Side-chain replacements in a minibinder against a putative phage tail fibre protein

The target was a putative phage tail fibre protein from Pseudomonadota.

Target sequence: MARYFSSQSCGFYDSDLHLVVPADAVEITPERHAELLQAQAEGMVIKADEAGEPVAVIPAPPSEAEQWSALRKRRGYLLSASDWTQMPDSPLTYELRADWVAYRQALRDLPETVTDPAAVEWPVAPA

Starting binder sequence: SSKFYKKMLREFMEKGGGPLNGPYFYKKNKEFLAEYGLVSEDATEEEVIEKVKELKKEYLELIAQ

Computed backbone of the complex, before any changes:
Amino acid sequence: MARYFSSQSCGFYDSDLHLVVPADAVEITPERHAELLQAQAEGMVIKADEAGEPVAVIPAPPSEAEQWSALRKRRGYLLSASDWTQMPDSPLTYELRADWVAYRQALRDLPETVTDPAAVEWPVAPA
Amino acid sequence: SSKFYKKMLREFMEKGGGPLNGPYFYKKNKEFLAEYGLVSEDATEEEVIEKVKELKKEYLELIAQ
Repeated sequence: MARYFSSQSCGFYDSDLHLVVPADAVEITPERHAELLQAQAEGMVIKADEAGEPVAVIPAPPSEAEQWSALRKRRGYLLSASDWTQMPDSPLTYELRADWVAYRQALRDLPETVTDPAAVEWPVAPA
Repeated sequence: SSKFYKKMLREFMEKGGGPLNGPYFYKKNKEFLAEYGLVSEDATEEEVIEKVKELKKEYLELIAQ
């Protein structure tokens, strides 16, 4: 069974399984396909070289902008996940509710207190 | 009906299958095929592969009219 790699999609195909194999695809061995999938499972990214052949490479680190975006996304999730603590009918004691307020304030303050978005010290939610 | 089966077959062959970049291919195809009763929810990769080949043959015959 022939395996193929398309540099356009960076994807693998089998002529017996797929209806269409991209016209740019190059043939690879099943053994090479398995090697590349193992590398992908270990955290590598599959790219095409200049000949259109598949290679496994170390992924580029995220940009600073991407790191800030990820921080804001996680912060938003944590705030949303704790919204129930702010409801009037929440079962929390007054003191525990105050702990959640402080936690949520620490989350809101992260963009002002964090200097390295790759090394964030996340506030710990109350018990 | 024959129309329903042909529509399902076209949808599977044109949208299903995705690239073989990991076990995701087999899981997604199994989920689709099991939804239509074409494989068991416990189907092995080999059983999924054989069904995909069978459906591909049927599809190619369908469009060759």

All structures and binding effects described here were computed, not measured.

In the first design, I49A+K56R appeared to boost predicted binding. Both positions lay in the binder's third helix. Ile49 had rested against target Leu17, which the smaller alanine only grazed. Arg56 kept the lysine's hydrogen bonds to the backbone of target Ser15 and His18, but leaned on Leu17 instead of His18. Binder Leu20 also gained contact with target Arg3, and binder Leu60 with target Leu19. Neither replacement could be credited alone, and the pair became the parent.

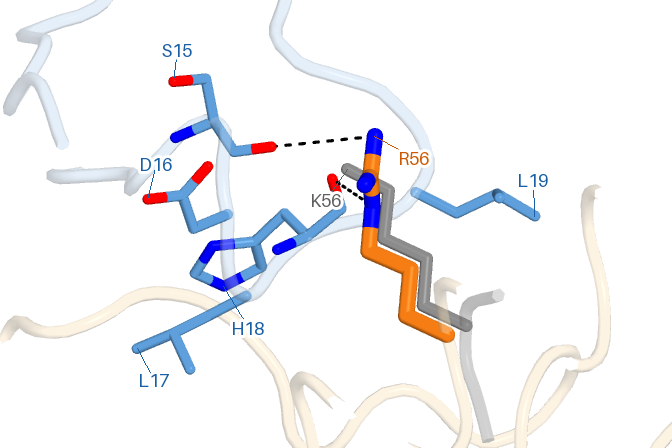
K56R near target Ser15, Leu17 and His18, with the old side chain gray, the new one orange and the target's residues blue. Throughout, dashed lines are the polar contacts of just the one model drawn; the text counts only contacts that most of the models share.

The M13W+L20F+R56M variant, set against this parent, was predicted to be a far weaker binder, with no reliable bound arrangement. Met13, in the first helix, had only brushed target Leu19. Leu20, in the following loop, had nestled among target Arg3, Phe12, Tyr13, Leu17, His18 and His33. Phenylalanine may have fitted poorly there, and methionine could not supply Arg56's side-chain hydrogen bonds.

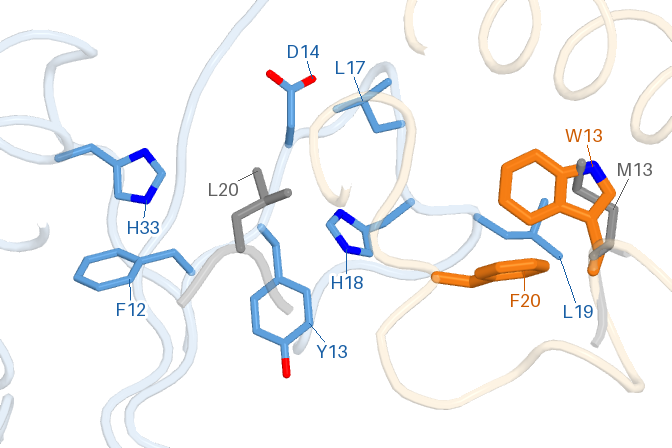
L20F and M13W, overlaid on the parent's pose, near target Phe12, Leu19 and His33.

L20Q+F25L+Y59V was evaluated next, and the prediction was strongly unfavorable. Glutamine put a polar amide in Leu20's largely hydrophobic niche. The other replacements removed aromatic rings: Phe25, in the second helix, had covered target Leu17 and His18, and Tyr59, in the third, had met Leu19. Lost nonpolar contact could explain why the complex was no longer modelled with confidence.

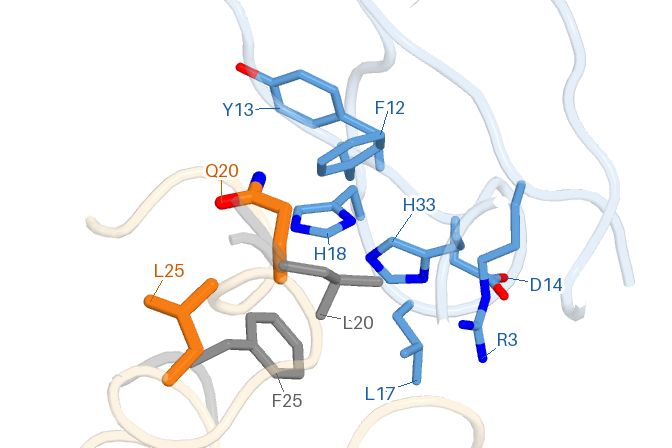
L20Q and F25L, overlaid on the parent's pose, near target Phe12, Leu17 and His18.

Predicted affinity following A49N+Y59E+L60M fell sharply relative to the parent, and the binder's placement became uncertain. Ala49 had contributed little contact, whereas Tyr59 and Leu60 had both lain against target Leu19. A charged glutamate beside that leucine was a plausible cause, although all three third-helix changes came together.

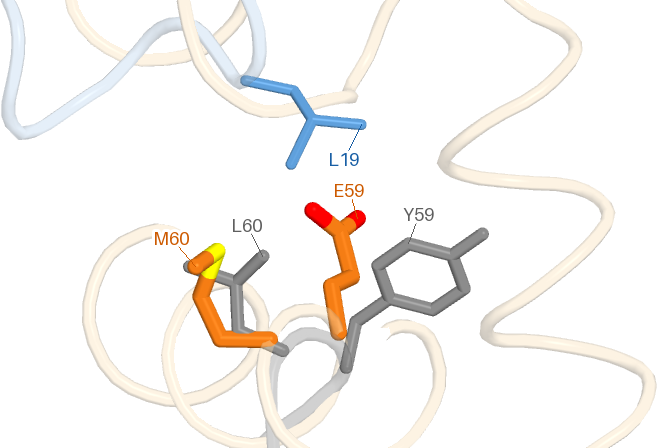
L60M and Y59E, overlaid on the parent's pose, beside target Leu19.

G18R+Y24L+K53I appeared to improve binding in the model. Loop residue 18 kept its backbone hydrogen bond to target His18, and position 24, in the second helix, had no lasting target contact before or after. In the third helix, Ile53 met target Asp16 and Leu17 just as lysine had. Isoleucine may have suited the leucine better, but the unchanged contacts did not explain the gain. This design became the parent.

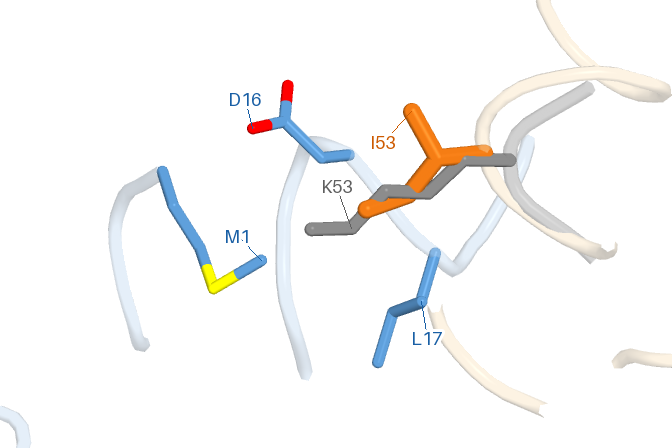
K53I near target Met1, Asp16 and Leu17.

Compared with the new parent, the R18K+N21D+A49Q variant was computed to bind much more weakly and had no dependable pose. Arg18 had bonded through its backbone, and Ala49 had hardly reached target Leu17. Asn21, in the loop, had hydrogen-bonded through its side chain to the backbone of target Cys10 and Phe12. Aspartate has a similar shape but cannot donate hydrogen bonds from its side chain, which made it the leading suspect.

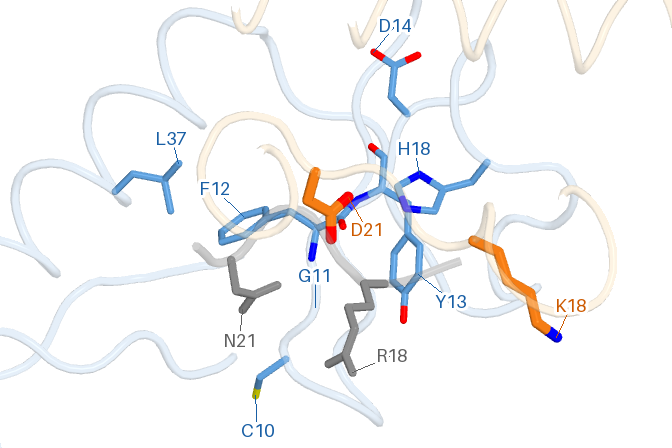
N21D and R18K, overlaid on the parent's pose, near target Cys10, Phe12 and His18.

For P19E+N21S+R56L, the computed verdict was heavily unfavorable. Pro19 had sat against target Gly11 and Tyr13, and glutamate lacked its rigid, nonpolar ring. Serine was probably too short to reproduce Asn21's bonds, and leucine had no polar group to replace Arg56's. Any of these losses might have left the binder without a well-defined position.

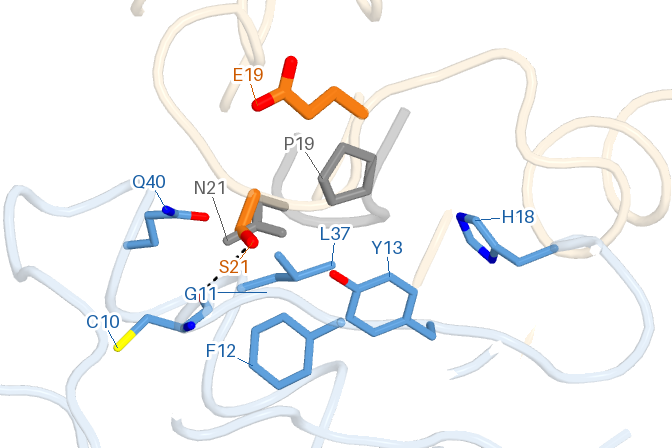
N21S and P19E near target Cys10, Gly11, Phe12 and Tyr13.

With P19Y+L20A+A49L, predicted affinity dropped far below the parent's, and no convincing complex emerged. Leucine added bulk at position 49, on the edge of target Leu17. In the loop, tyrosine removed proline's backbone restraint, while alanine gave up most of the side chain that had reached target Phe12 and His33, probably leaving that niche underfilled.

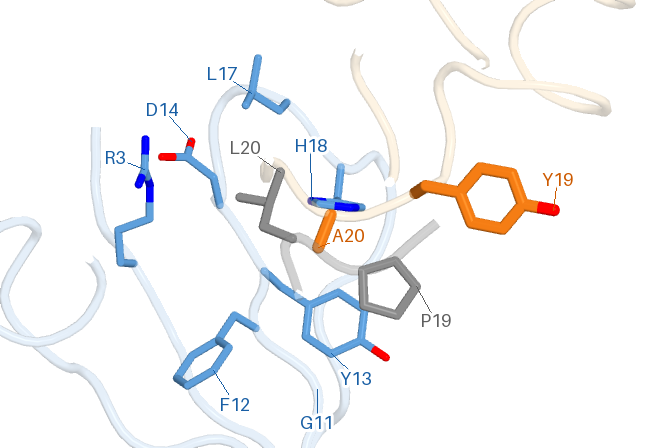
L20A and P19Y, overlaid on the parent's pose, near target Gly11, Phe12 and Tyr13.

L20I+N21H+A49L appeared to compromise predicted binding severely, leaving the interface unresolved. Isoleucine retained leucine's size and hydrophobicity but branched closer to the backbone, where residue 20 had hydrogen-bonded to target Phe12 and His33. Shape might therefore have mattered, but histidine also replaced Asn21's amide with a bulkier ring, and position 49 again grew.

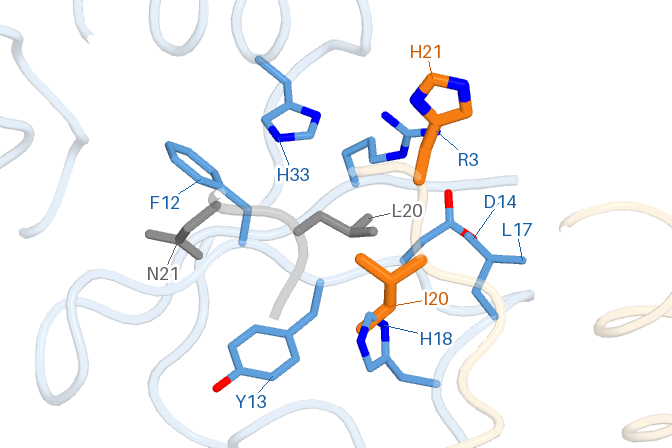
L20I and N21H, overlaid on the parent's pose, near target Phe12, Tyr13 and His33.

The N21F+E41D+R56Y variant was modelled as a far poorer binder than the parent, with no trustworthy pose. Glu41, in a binder loop, had made no persistent contact, so the aromatic replacements were likelier causes. Phenylalanine could not form Asn21's side-chain bonds, and tyrosine's hydroxyl was probably a poor substitute for arginine's guanidinium at the backbone of target Ser15 and His18.

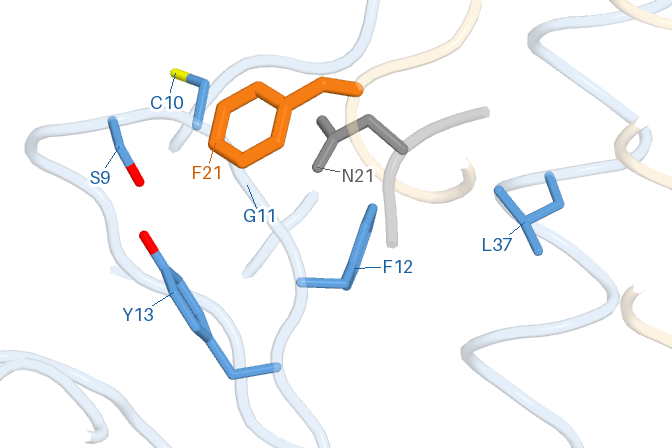
N21F near target Cys10, Gly11 and Phe12.

L20A+R56N was assessed, and the prediction was markedly unfavorable. Alanine again shortened the loop's main hydrophobic side chain. Asparagine could donate hydrogen bonds, but may have lacked the reach to span from the third helix to target Ser15 and His18. With the binder no longer placed reliably, the two effects could not be separated.

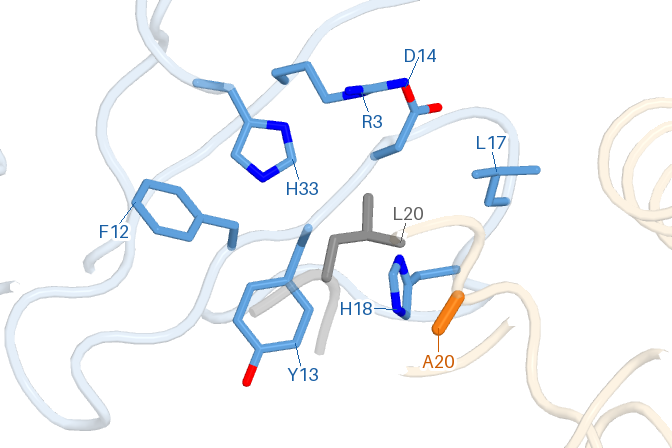
L20A, overlaid on the parent's pose, near target Phe12, His18 and His33.

Predicted affinity following G16N increased over the parent's. Gly16, near the end of the first helix, had only skimmed target His18. Asparagine provided a side chain that hydrogen-bonded to the backbone of target Leu17. Because this replacement stood alone, the gain belonged to it, most plausibly through that bond. It was carried forward into the parent.

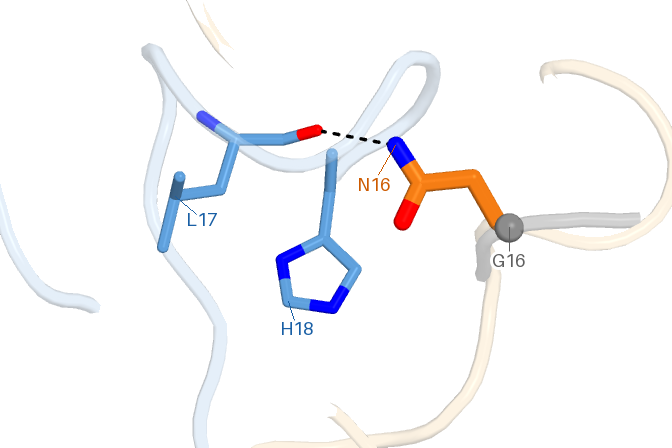
G16N beside target Leu17 and His18.

N21V+R56M+L60I appeared to weaken computed binding greatly, and the pose became unreliable. Valine and methionine removed the polar groups with which Asn21 and Arg56 had gripped separate stretches of target backbone. Exchanging Leu60 for isoleucine beside target Leu19 was chemically much milder, so the lost hydrogen bonding seemed the better explanation.

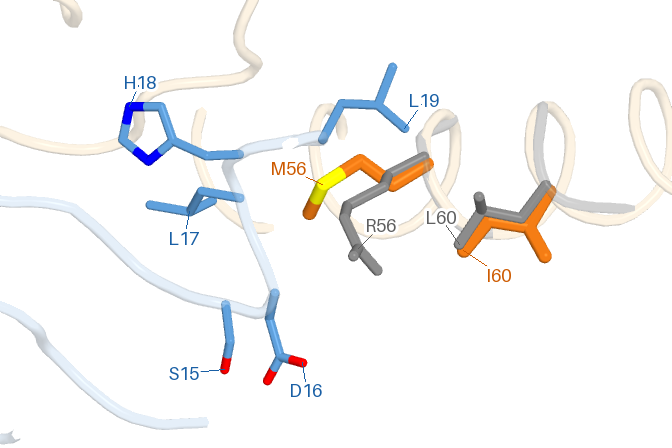
R56M and L60I, overlaid on the parent's pose, near target Ser15, His18 and Leu19.

Against the same parent, the L20D+I53M variant was expected to bind far less well and yielded no credible complex. Methionine kept a nonpolar side chain where Ile53 had met target Asp16 and Leu17. Aspartate, however, placed a short, charged group in Leu20's niche, where the cost of shedding water probably outweighed any attraction to target Arg3.

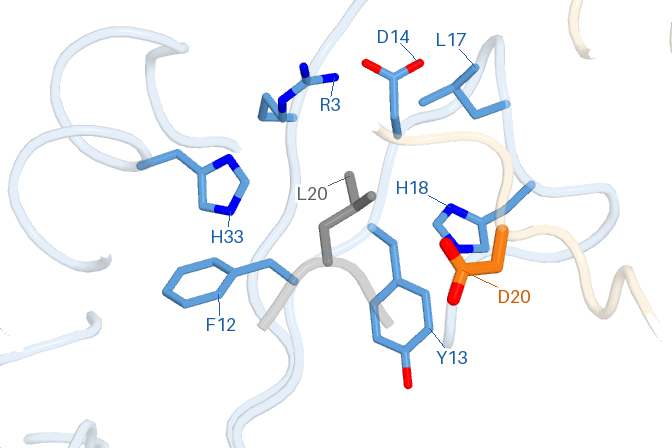
L20D, overlaid on the parent's pose, near target Arg3, Phe12 and His33.

For M13K+F25Q+I53R, the predicted effect was strongly unfavorable, with no settled binding position. Met13 had lain against target Leu19, Phe25 against Leu17 and His18, and Ile53 against Asp16 and Leu17. All three became polar or charged, probably stripping hydrophobic cover from the target's leucines. Lysine had served at position 53 in the starting design, so positive charge there was unlikely to be the whole cause.

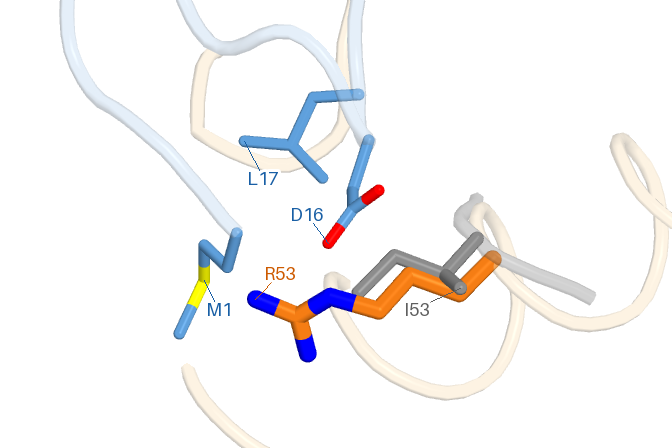
I53R, overlaid on the parent's pose, near target Met1, Asp16 and Leu17.

Following G17V+R18I+L60I, predicted affinity rose above the parent's. Gly17, closing the first helix, had grazed target Tyr13 and His18, and valine grazed only Tyr13. Ile18 preserved the backbone bond to target His18, and Ile60 still met Leu19. Nearby, binder Asn16 gained packing and a backbone hydrogen bond with His18, while binder Phe12 took over from Met13 against Leu19. This resettling may have produced the gain, though no single replacement could claim it. All three were kept.

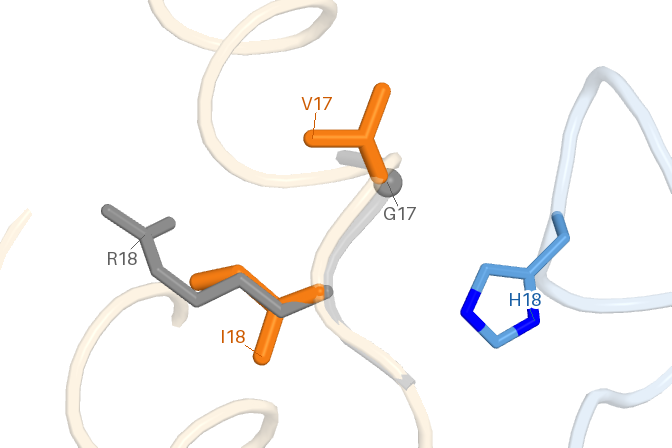
R18I and G17V near target His18.

That design was the best overall. It carried G16N+G17V+G18I+Y24L+I49A+K53I+K56R+L60I relative to the start, had a confidently modelled interface and was predicted to bind far better.

Final binder sequence: SSKFYKKMLREFMEKNVIPLNGPLFYKKNKEFLAEYGLVSEDATEEEVAEKVIELRKEYIELIAQ

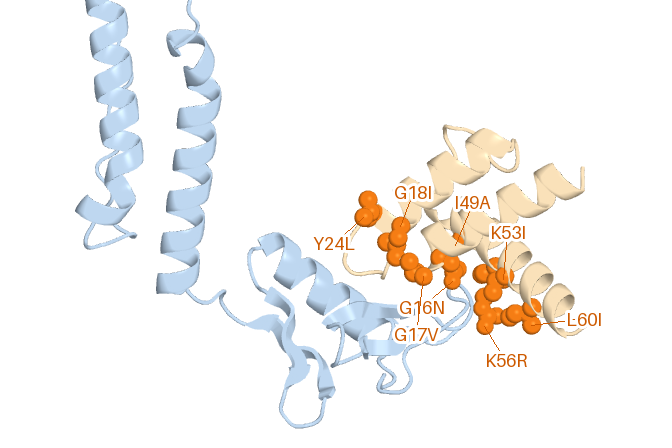
The whole final complex, with the target pale blue, the binder pale orange and side chains that differ from the start as orange spheres.

The predictions favored a binder loop that kept Pro19 against target Gly11 and Tyr13, Leu20 in the niche around Phe12 and His33, and Asn21 bonded to the backbone of Cys10 and Phe12. They also favored side chains able to hydrogen-bond to the target's Ser15 to Leu19 loop: a long donor such as arginine at binder position 56, and asparagine at 16, which in the final model reached the backbone of both Leu17 and Leu19. Around those bonds, the models preferred hydrophobic cover, with binder Phe25, Val52 and Ile53 on target Leu17, and binder Phe12, Tyr59 and Ile60 on target Leu19. Position 18 bonded through its backbone and accepted very different side chains.

The predictions argued against replacing Leu20 or Asn21 even with close relatives, putting short or nonpolar residues at 56, and exchanging the aromatic residues at 25 and 59 for small or polar ones. Because each of those replacements came with others, these cautions remained inferences from recurring patterns and chemistry.